# Substitutions in a minibinder against a CBS domain-containing protein

The target is a CBS domain-containing protein from Bacteroidota, or possibly one domain of it: MIARHLITEEILPLKTSNTGEEAISLMEELKVSHLPIVNGETLLGLISEQDIYDLNNLKQPLGNHKLSLKHPFVSEHQHLYDVLKLVSSLKLTLIPVLDDNEKYLGCISIQNLIRYMANSFALENPGGIIVLEMSENDYDLTEIAQIVQSNDAKVLSLFLGSHPESTRLEVAIKLNKTDIGAVLQTFDRYGYYVKASFGEEDDLESLKENYDSLINYLNI

The starting design is a 67-residue minibinder: SNDGPISFAMLMFNMSLAAYLVREAKPDEDKIEKRRKLFEEIVDKYGGDMPEFLKQFFDVLVEKARQ

A model of the two together, with the target as the first chain:
């Protein structure tokens, strides 16, 4: 799951010869609020809808304006999570992709990123998610896998996360089945802290109870 | 609002919650709208620095469910 494979072919970059009017029209057509400006194969920067509205003449070429553009980009080799994190933290609607020689390859729109995430994590593989919280020293992949398999389940995906403001590790586990009760009980018996869990629920009341537990934990 | 970084684990949890809410509600449009409002409340408080991404994710799931 690397950035090269996430490039959307539908998004054409702007050139310095394009006008602000053309840029806005293209942003509206593509439903984005950012577009790359490219000269040949060189990324010049990323222009936002706000940058364009700050121009004093939308009929002039973009190259005729004094623009101070940022150059956010990802390498073609970067993993999906790194792409998502950068796009989200910078509040971008797309991100340019460069090769090893810093040549422009294309860009990834937030819509394509969302579509890929929807296919990978939520809709194609029905199954529960368990989020554990522990110190890094308590992380034991072998034991986690054994707990899951001892309950006739399999780990489809396992993700590790740390938070800059915490010394604790979060472990998100995607299972191959939606009935996760036995797995949860076994994690509890082994002394794991289950921070959150989600399986397929029959009604909204069960979901509200699980959500209220999560909210109460986060508000403490 | 909570603008701090969301952990990857909590991002995965919120996306799975969105998928559940949408799948459980279809094809009932009134249920979808009520669940959208609930999800928006959740991610406005607990979506970290990605609440708008999560709302757009929910909308993409709704579009997929209507096909």
């Amino acid at each position: 799951m690397i950035a090269r494979h996430l490039i959307t072919e539908e998004i054409l970059p702007l050139k310095t010869s394009n006008t602000g009017e053309e840029a806005i029209s293209l942003m509206e057509e593509l439903k984005v609020s950012h577009l790359p400006i490219v000269n040949g194969e060189t990324l010049l920067g990323l222009i936002s809808e706000q940058d364009i509205y700050d121009l004093n003449n939308l009929k002039q070429p973009l190259g005729n304006h004094k623009l101070s553009l940022k150059h956010p980009f990802v390498s073609e080799h970067q993993h999906l999570y790194d792409v998502l994190k950068l796009v989200s933290s910078l509040k971008l609607t797309l991100i340019p992709v460069l090769d090893d020689n810093e040549k422009y390859l294309g860009c990834i729109s937030i819509q394509n990123l969302i579509r890929y995430m929807a296919n990978s994590f939520a809709l194609e593989n029905p199954g529960g998610i368990i989020v554990l919280e522990m110190s890094e020293n308590d992380y034991d992949l072998t034991e986690i896998a054994q707990i899951v398999q001892s309950n006739d389940a399999k780990v489809l995906s396992l993700f590790l996360g740390s938070h800059p403001e915490s010394t604790r590790l979060e472990v998100a586990i995607k299972l191959n089945k939606t009935d996760i009760g036995a797995v949860l009980q076994t994690f509890d018996r082994y002394g794991y802290y289950v921070k959150a869990s989600f399986g397929e629920e029959d009604d909204l009341e069960s979901l509200k109870e699980n959500y209220d537990s999560l909210i109460n934990y986060l508000n403490i | 609002s909570n603008d701090g970084p969301i952990s990857f684990a909590m991002l995965m949890f919120n996306m799975s919650l969105a998928a559940y809410l949408v799948r459980e509600a279809k094809p009932d449009e009134d249920k979808i709208e009520k669940r959208r409002k609930l999800f928006e409340e959740i991610v406005d408080k607990y979506g970290g620095d990605m609440p708008e991404f999560l709302k757009q994710f929910f909308d993409v799931l709704v579009e997929k469910a209507r096909q």

In the starting model, binder helix 1 lies across a target sheet that presents Ile129, Val131, Phe159 and Phe198. Helix 2 meets the target helix bearing Tyr211 and Ile215, and helix 3 covers target Leu84 and the helical stretch from Ile114 to Asn119. Below, residues numbered up to 67 belong to the binder, and all higher numbers belong to the target. Every structure and every effect on binding is a computational estimate, not a measurement. Each step is made on the running best and compared with it.

Step 1. Phe13Gln/Tyr46Lys replaces two aromatic residues. Phe13, in helix 1, touches target Val131, Ala196, Ser197, Phe198 and Leu214, while Tyr46, in helix 2, rests against Tyr211 and Ile215. The predicted verdict is reduced binding, and the starting design is kept. The variant cannot be placed reliably on the target. Flexible polar side chains probably cover these largely nonpolar patches poorly, though the two effects cannot be separated.

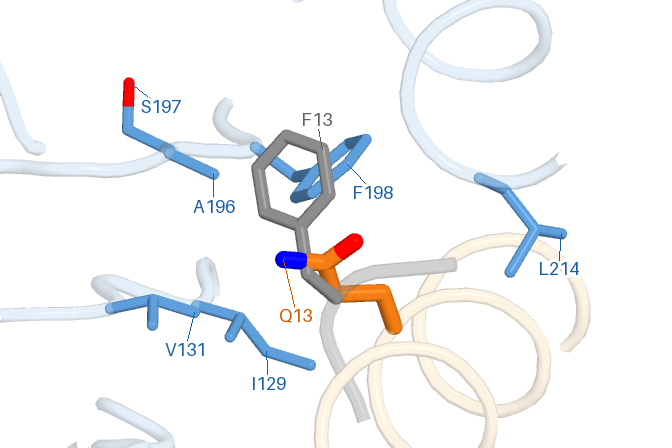
Phe13Gln near target Val131, Phe198 and Leu214, with the old side chain in gray, the new one in orange and target residues in blue. Throughout, dashed lines are the polar contacts of just the one model drawn; some don't hold up in repeat predictions, and the text doesn't count them.

Step 2. Leu21Tyr/Phe57Trp enlarges a helix 1 residue that touches target Leu207 and a helix 3 residue seated on Ile114, Met117 and Ala118. This variant is predicted to be a weaker binder and is set aside. Its position on the target is uncertain. Either larger side chain could crowd the helix opposite.

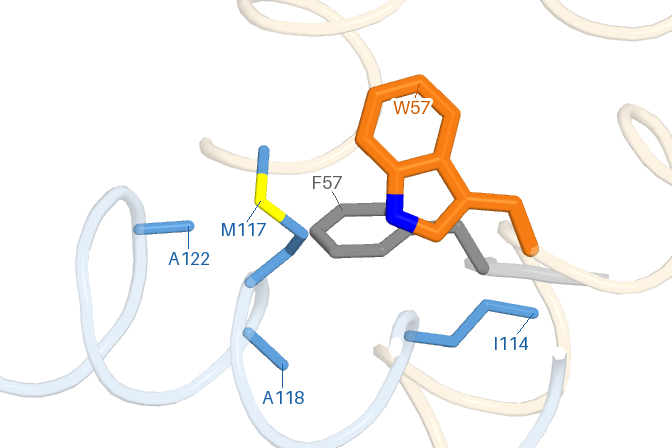
Phe57Trp, overlaid on the earlier pose, with target Ile114, Met117, Ala118 and Ala122.

Step 3. Leu21Ser puts a small polar residue in place of the leucine beside target Leu207. With this substitution, predicted binding goes down, so Leu21 stays. No dependable model of the complex emerges, but serine plausibly gives up a useful nonpolar contact.

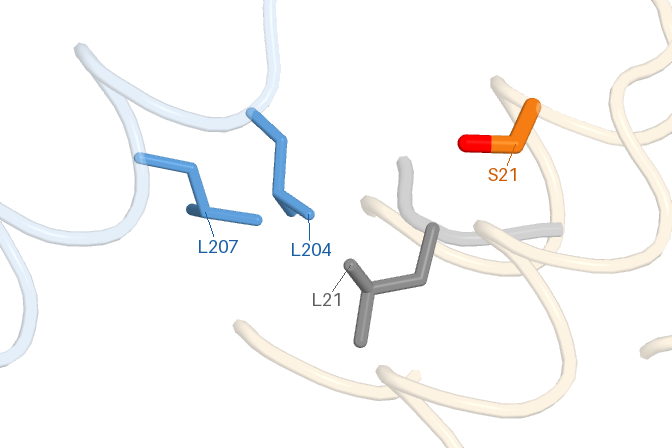
Leu21Ser, overlaid on the earlier pose, with target Leu204 and Leu207.

Step 4. Phe13Tyr/Tyr20Glu adds a hydroxyl to the ring lying over target residues 196 to 198, and swaps a helix 1 tyrosine touching Phe198 and Leu207 for an acid. For this binder, the pair helps predicted binding, and both substitutions enter the running best. Tyr13 stays on the same strand and reaches Tyr211 in place of Val131 and Leu214, while Glu20 retains Phe198. Tyrosine may suit the site by offering a polar group without giving up the ring, but either substitution could account for the gain.

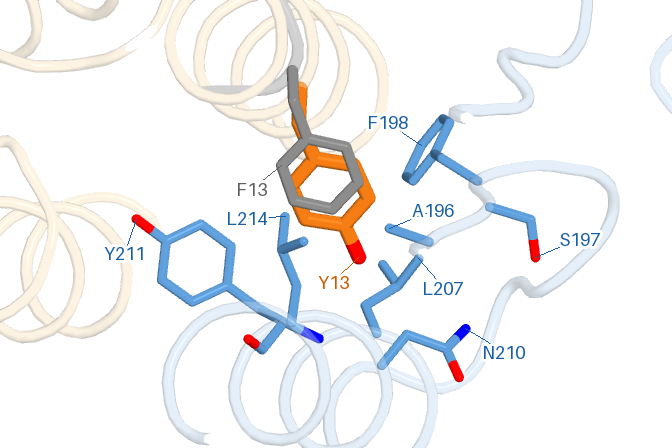
Phe13Tyr with target Ala196, Ser197, Phe198, Tyr211 and Leu214.

Step 5. Phe57Tyr adds a hydroxyl to the helix 3 ring that sits on target Ile114, Met117 and Ala118. The computed verdict is sharply reduced binding, and Phe57 is retained. The variant has no well-defined placement. This nonpolar patch probably offers the hydroxyl neither room nor a hydrogen-bond partner.

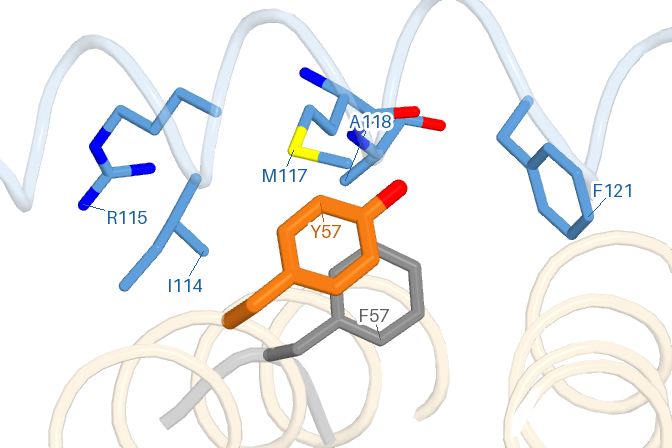
Phe57Tyr, overlaid on the earlier pose, with target Ile114, Met117, Ala118 and Phe121.

Step 6. Leu38Val/Glu63Lys shortens a helix 2 residue touching target Leu204 and Lys208, and reverses the charge of a helix 3 residue salt-bridged to Arg115. As a variant of the running best, it is a much weaker binder in the prediction and is dropped. The new contacts cannot be assigned with confidence. Lysine would be expected to repel Arg115, and valine has less reach and lower helix propensity than leucine, so both may contribute.

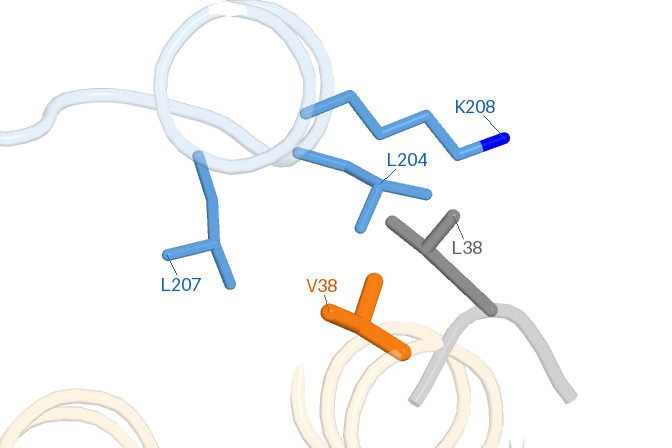
Leu38Val with target Leu204, Leu207 and Lys208.

Step 7. Phe8Tyr/Leu38Met alters the same helix 2 leucine along with Phe8 of helix 1, which lies against target Tyr81 and Phe159 and hydrogen-bonds to Tyr81 through its backbone. When both are made, modelled binding falls, and neither is kept. Tyr8 preserves the ring contacts without the hydrogen bond, and Met38 makes no consistent contact with the target. Either loss could explain the decline.

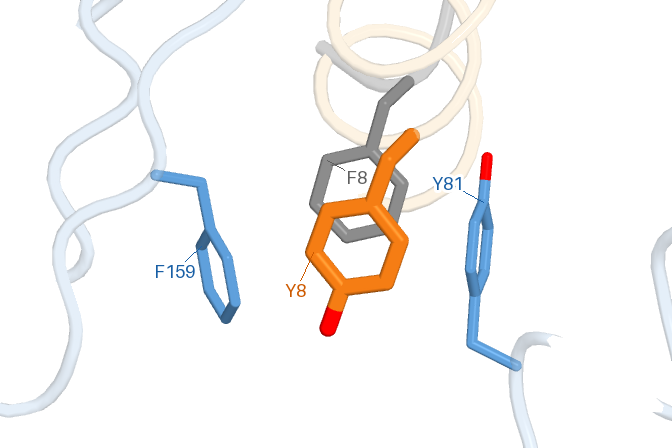
Phe8Tyr with target Tyr81 and Phe159.

Step 8. Phe53Tyr modifies a helix 3 ring nestled among target Leu84, Ile114 and Met117. The substitution greatly hinders predicted binding, so Phe53 remains. The binder no longer settles into a reliable position. As at position 57, the likely cost is a hydroxyl pushed into nonpolar surroundings.

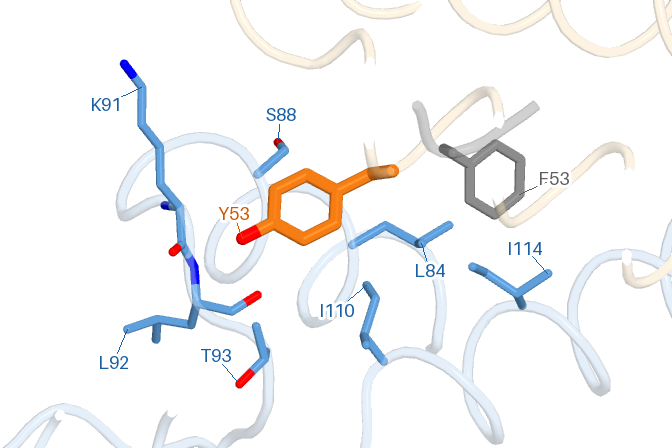
Phe53Tyr with target Leu84, Ser88, Ile110 and Ile114.

Step 9. Met15Leu/Ser16Met changes neighbours in helix 1, where Met15 touches target Met117 and Phe121, and Ser16 touches only Ile129. The predicted verdict is greatly improved binding, and both are carried forward. Leu15 keeps Phe121, while Met16 spans Phe121, Ile129, Phe159 and Lys174. Elsewhere, binder Ala19 meets Phe121, Leu21 meets Phe198, and Arg23 hydrogen-bonds to the Phe121 backbone. Methionine appears to fill space between the target's helix and sheet, although this step does not separate it from Leu15.

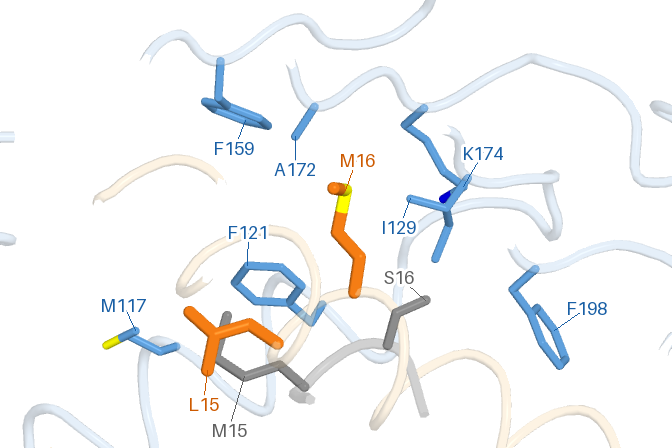
Met15Leu/Ser16Met with target Met117, Phe121, Ile129, Phe159 and Lys174.

Step 10. Met50Phe places a ring in the loop between helices 2 and 3, where methionine touches target Leu84, Lys85 and Ser88. The variant is predicted to be a stronger binder and becomes the running best. Phe50 keeps Leu84 and Lys85 and trades Ser88 for Tyr81, while binder Ser7 gains contact with Gly161. A rigid aromatic face probably covers the surface beside Tyr81 better than a flexible chain does.

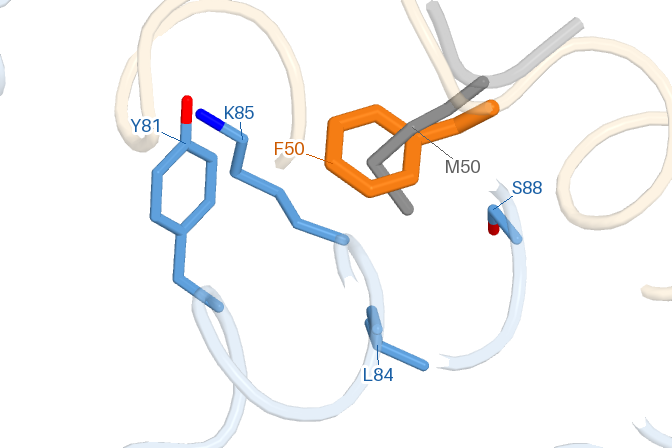
Met50Phe with target Tyr81, Leu84, Lys85 and Ser88.

Step 11. Lys64Asp reverses the charge of a helix 3 residue that lies against target Asn119 and hydrogen-bonds to it. With this change, computed binding goes down, and Lys64 stays. Asp64 forms a salt bridge with Arg115 instead, and binder Phe53 and Phe57 pick up Ile110 and Leu123, respectively. However, Leu15, Met16 and Ala19 all lose target Phe121, which suggests that the new ion pair does not make up for looser packing along helix 1.

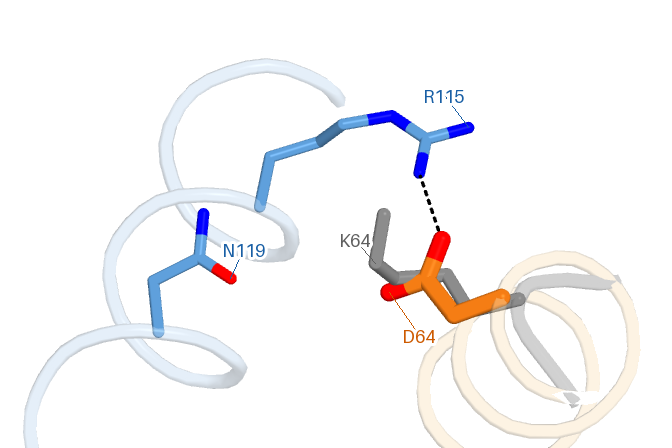
Lys64Asp with target Arg115 and Asn119.

Step 12. Ala9Leu enlarges a helix 1 residue facing target Leu160 and Glu170. For this binder, it strongly hinders predicted binding and is discarded. Leu9 additionally reaches Phe159, Gly161 and Ala172, but binder Ser7 loses Gly161 and Ser162, and Met12 loses Phe159. The larger side chain seems to act as a wedge, lifting its neighbours off the sheet.

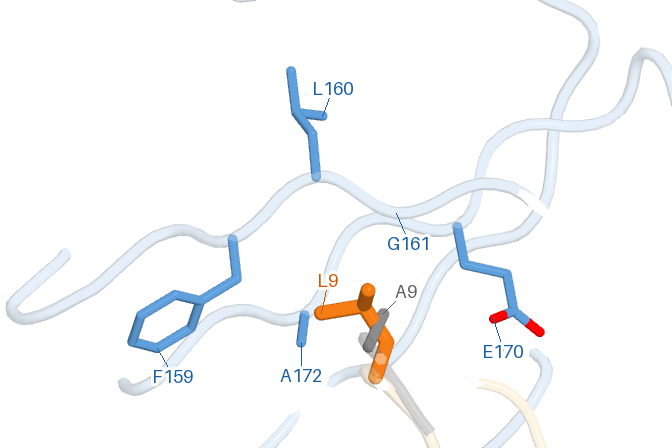
Ala9Leu with target Phe159, Leu160, Gly161, Glu170 and Ala172.

Step 13. Glu63Pro replaces the helix 3 glutamate paired with target Arg115. The modelled verdict is greatly reduced binding, and Glu63 is retained. Pro63 has no lasting contact with the target. Binder Phe53 gains Ile110, but Met16, Ala19 and Arg23 lose their interactions with Phe121. Besides removing the salt bridge, proline may distort the helix, which could explain these distant losses.

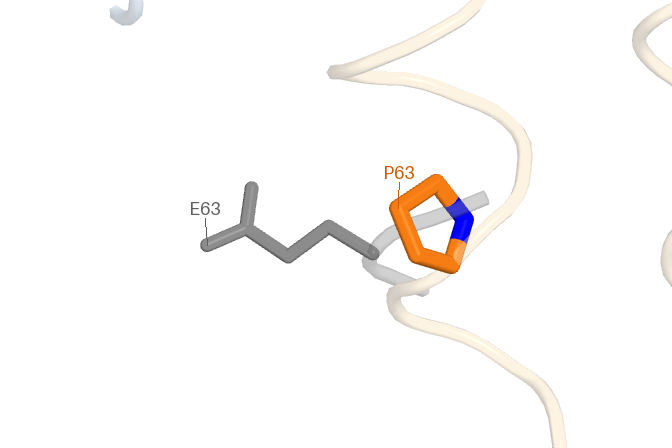
Glu63Pro, with the earlier binder overlaid on the new pose and no target residue near enough to draw.

Step 14. Tyr13Phe removes the hydroxyl from a residue that now touches target Ile129, Val131, Ala196, Ser197 and Tyr211 and hydrogen-bonds to the Ser197 backbone. This variant is expected to be a weaker binder, so Tyr13 stays. Phe13 keeps the same neighbours but lacks the hydrogen bond, while binder Ala19 loses Phe121 and Leu61 loses Ala122. The comparison isolates the hydroxyl, whose bond to the strand probably helps seat the binder.

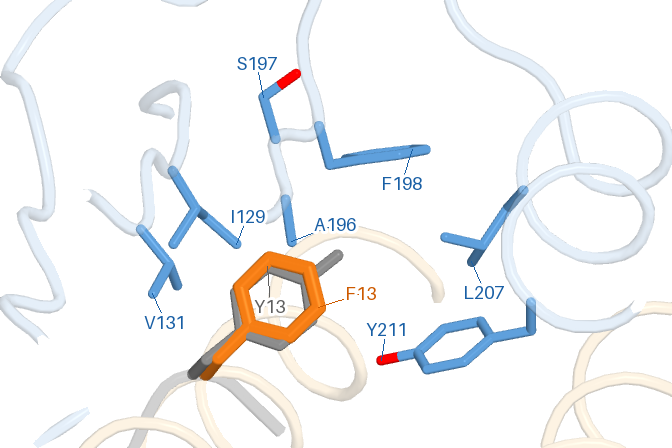
Tyr13Phe with target Ile129, Val131, Ala196, Ser197 and Tyr211.

Step 15. Ala9Arg/Leu61Gln replaces the alanine facing target Leu160 and Glu170, along with a helix 3 leucine resting on Ala118 and Ala122. When both are made, predicted binding drops steeply, and the running best is unchanged. The complex is too uncertain to show new contacts. Arginine may be too bulky for position 9, as leucine appears to be, and glutamine may match the two alanines poorly.

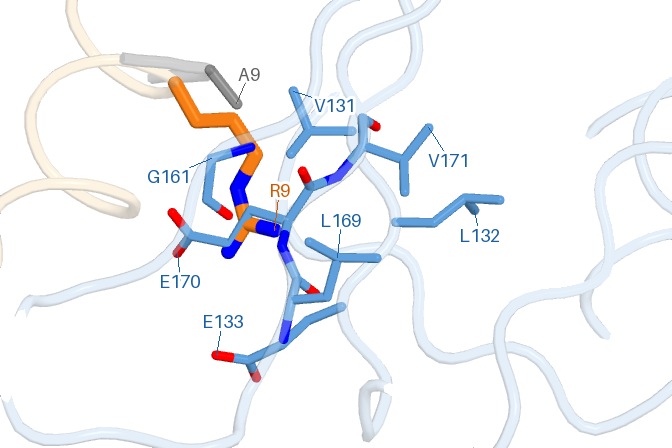
Ala9Arg, overlaid on the earlier pose, with target Val131, Glu133, Gly161 and Glu170.

Step 16. Leu15Phe/Leu17Phe puts rings at two helix 1 positions, the first touching target Phe121 and the second Phe198 and Leu207. The pair severely hinders computed binding and is not kept. Phe15 meets Met117 instead of Phe121, and Phe17 retains only Leu207. Binder Phe50 gains Ser88 and Phe53 gains Ile110, but Ala19 and Arg23 lose Phe121, and Ile42 loses Leu207. Extra bulk at one or both positions probably shifts the binder in its site.

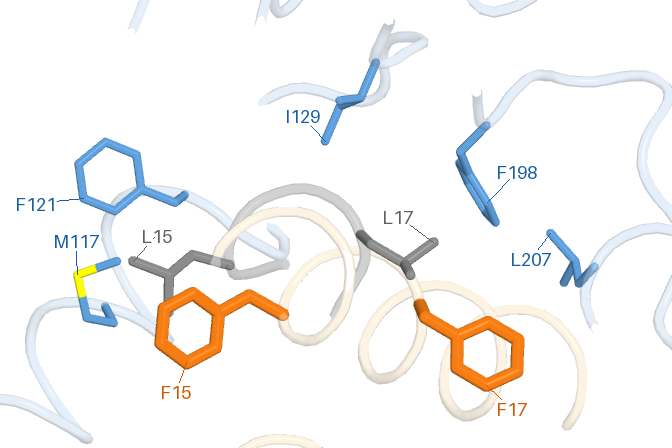
Leu15Phe/Leu17Phe with target Met117, Phe121, Phe198 and Leu207.

Step 17. Tyr13Phe/Met16Ser restores two starting residues, replacing the tyrosine bonded to target Ser197 and the methionine spanning Phe121, Ile129, Phe159 and Lys174. The predicted verdict is greatly reduced binding, and neither reversion is adopted. Phe13 lacks the hydrogen bond and exchanges Tyr211 for Phe198, while Ser16 reaches only Ile129. The decline exceeds that of Tyr13Phe alone, which points to a contribution from Met16 itself.

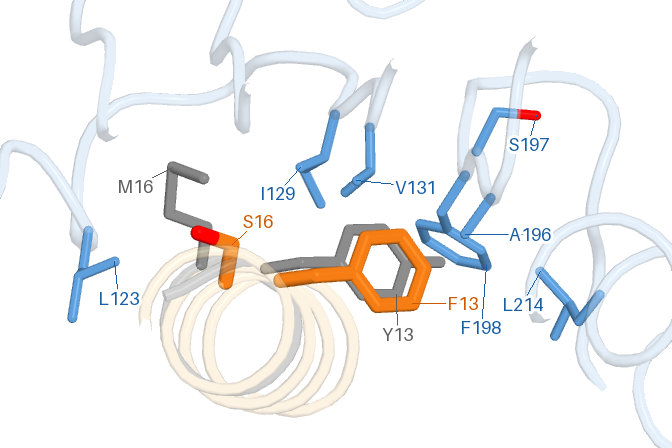
Tyr13Phe/Met16Ser with target Ile129, Val131, Ala196, Ser197 and Phe198.

Step 18. Pro5Thr changes a residue in the N-terminal loop whose backbone hydrogen-bonds to target His163. The variant is predicted to be about as effective a binder, and the running best keeps Pro5. Thr5 only grazes Tyr81, Lys85 and His163, suggesting that little depends on proline at this peripheral position.

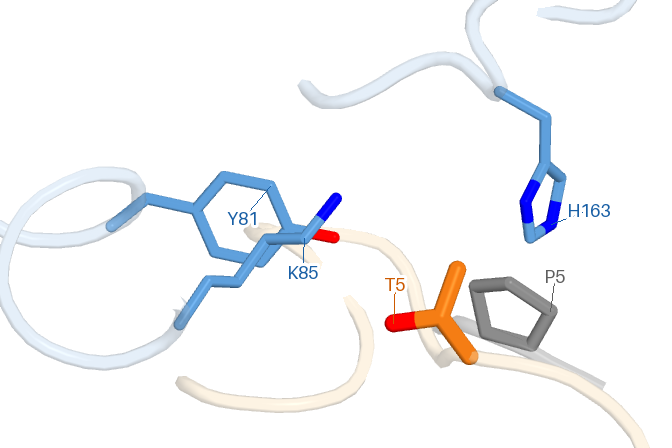
Pro5Thr with target Tyr81, Lys85 and His163.

The best design overall carries Phe13Tyr/Met15Leu/Ser16Met/Tyr20Glu/Met50Phe. Its interface is modelled with confidence, and it is predicted to bind far better than the starting design.

Its sequence is: SNDGPISFAMLMYNLMLAAELVREAKPDEDKIEKRRKLFEEIVDKYGGDFPEFLKQFFDVLVEKARQ

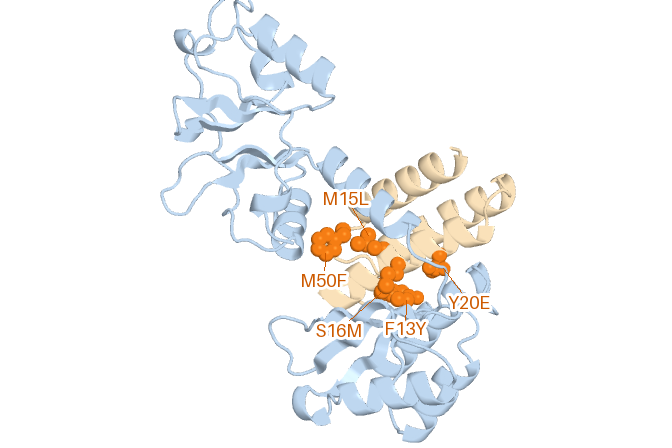
The final complex, with the target in pale blue, the binder in pale orange and side chains that differ from the start as orange spheres.

Against this target, the predictions favor a binder whose helix 1 sits close to the sheet and to target Phe121. That calls for a small alanine at position 9, a tyrosine at 13 to hydrogen-bond with the Ser197 backbone, and a long nonpolar methionine at 16 to reach between Phe121 and the sheet. Leucine suits position 21. Phenylalanine is favored at 50, beside target Tyr81, and at 53 and 57, against Ile114 and Met117.

Around this core, the models favor Glu63 opposite target Arg115 and Lys64 opposite Asn119. Glu20 forms a salt bridge with target Lys174 in the final model, but like Phe8, Tyr46 and the leucines at 15, 17, 38 and 61, it is tested only in paired substitutions, so its individual worth is less certain. The predictions disfavor bulk at position 9, rings at 15 and 17 together, hydroxyls on the rings at 53 and 57, proline at 63 and aspartate at 64. They also disfavor new local contacts that come at the expense of helix 1's contact with the sheet or with Phe121.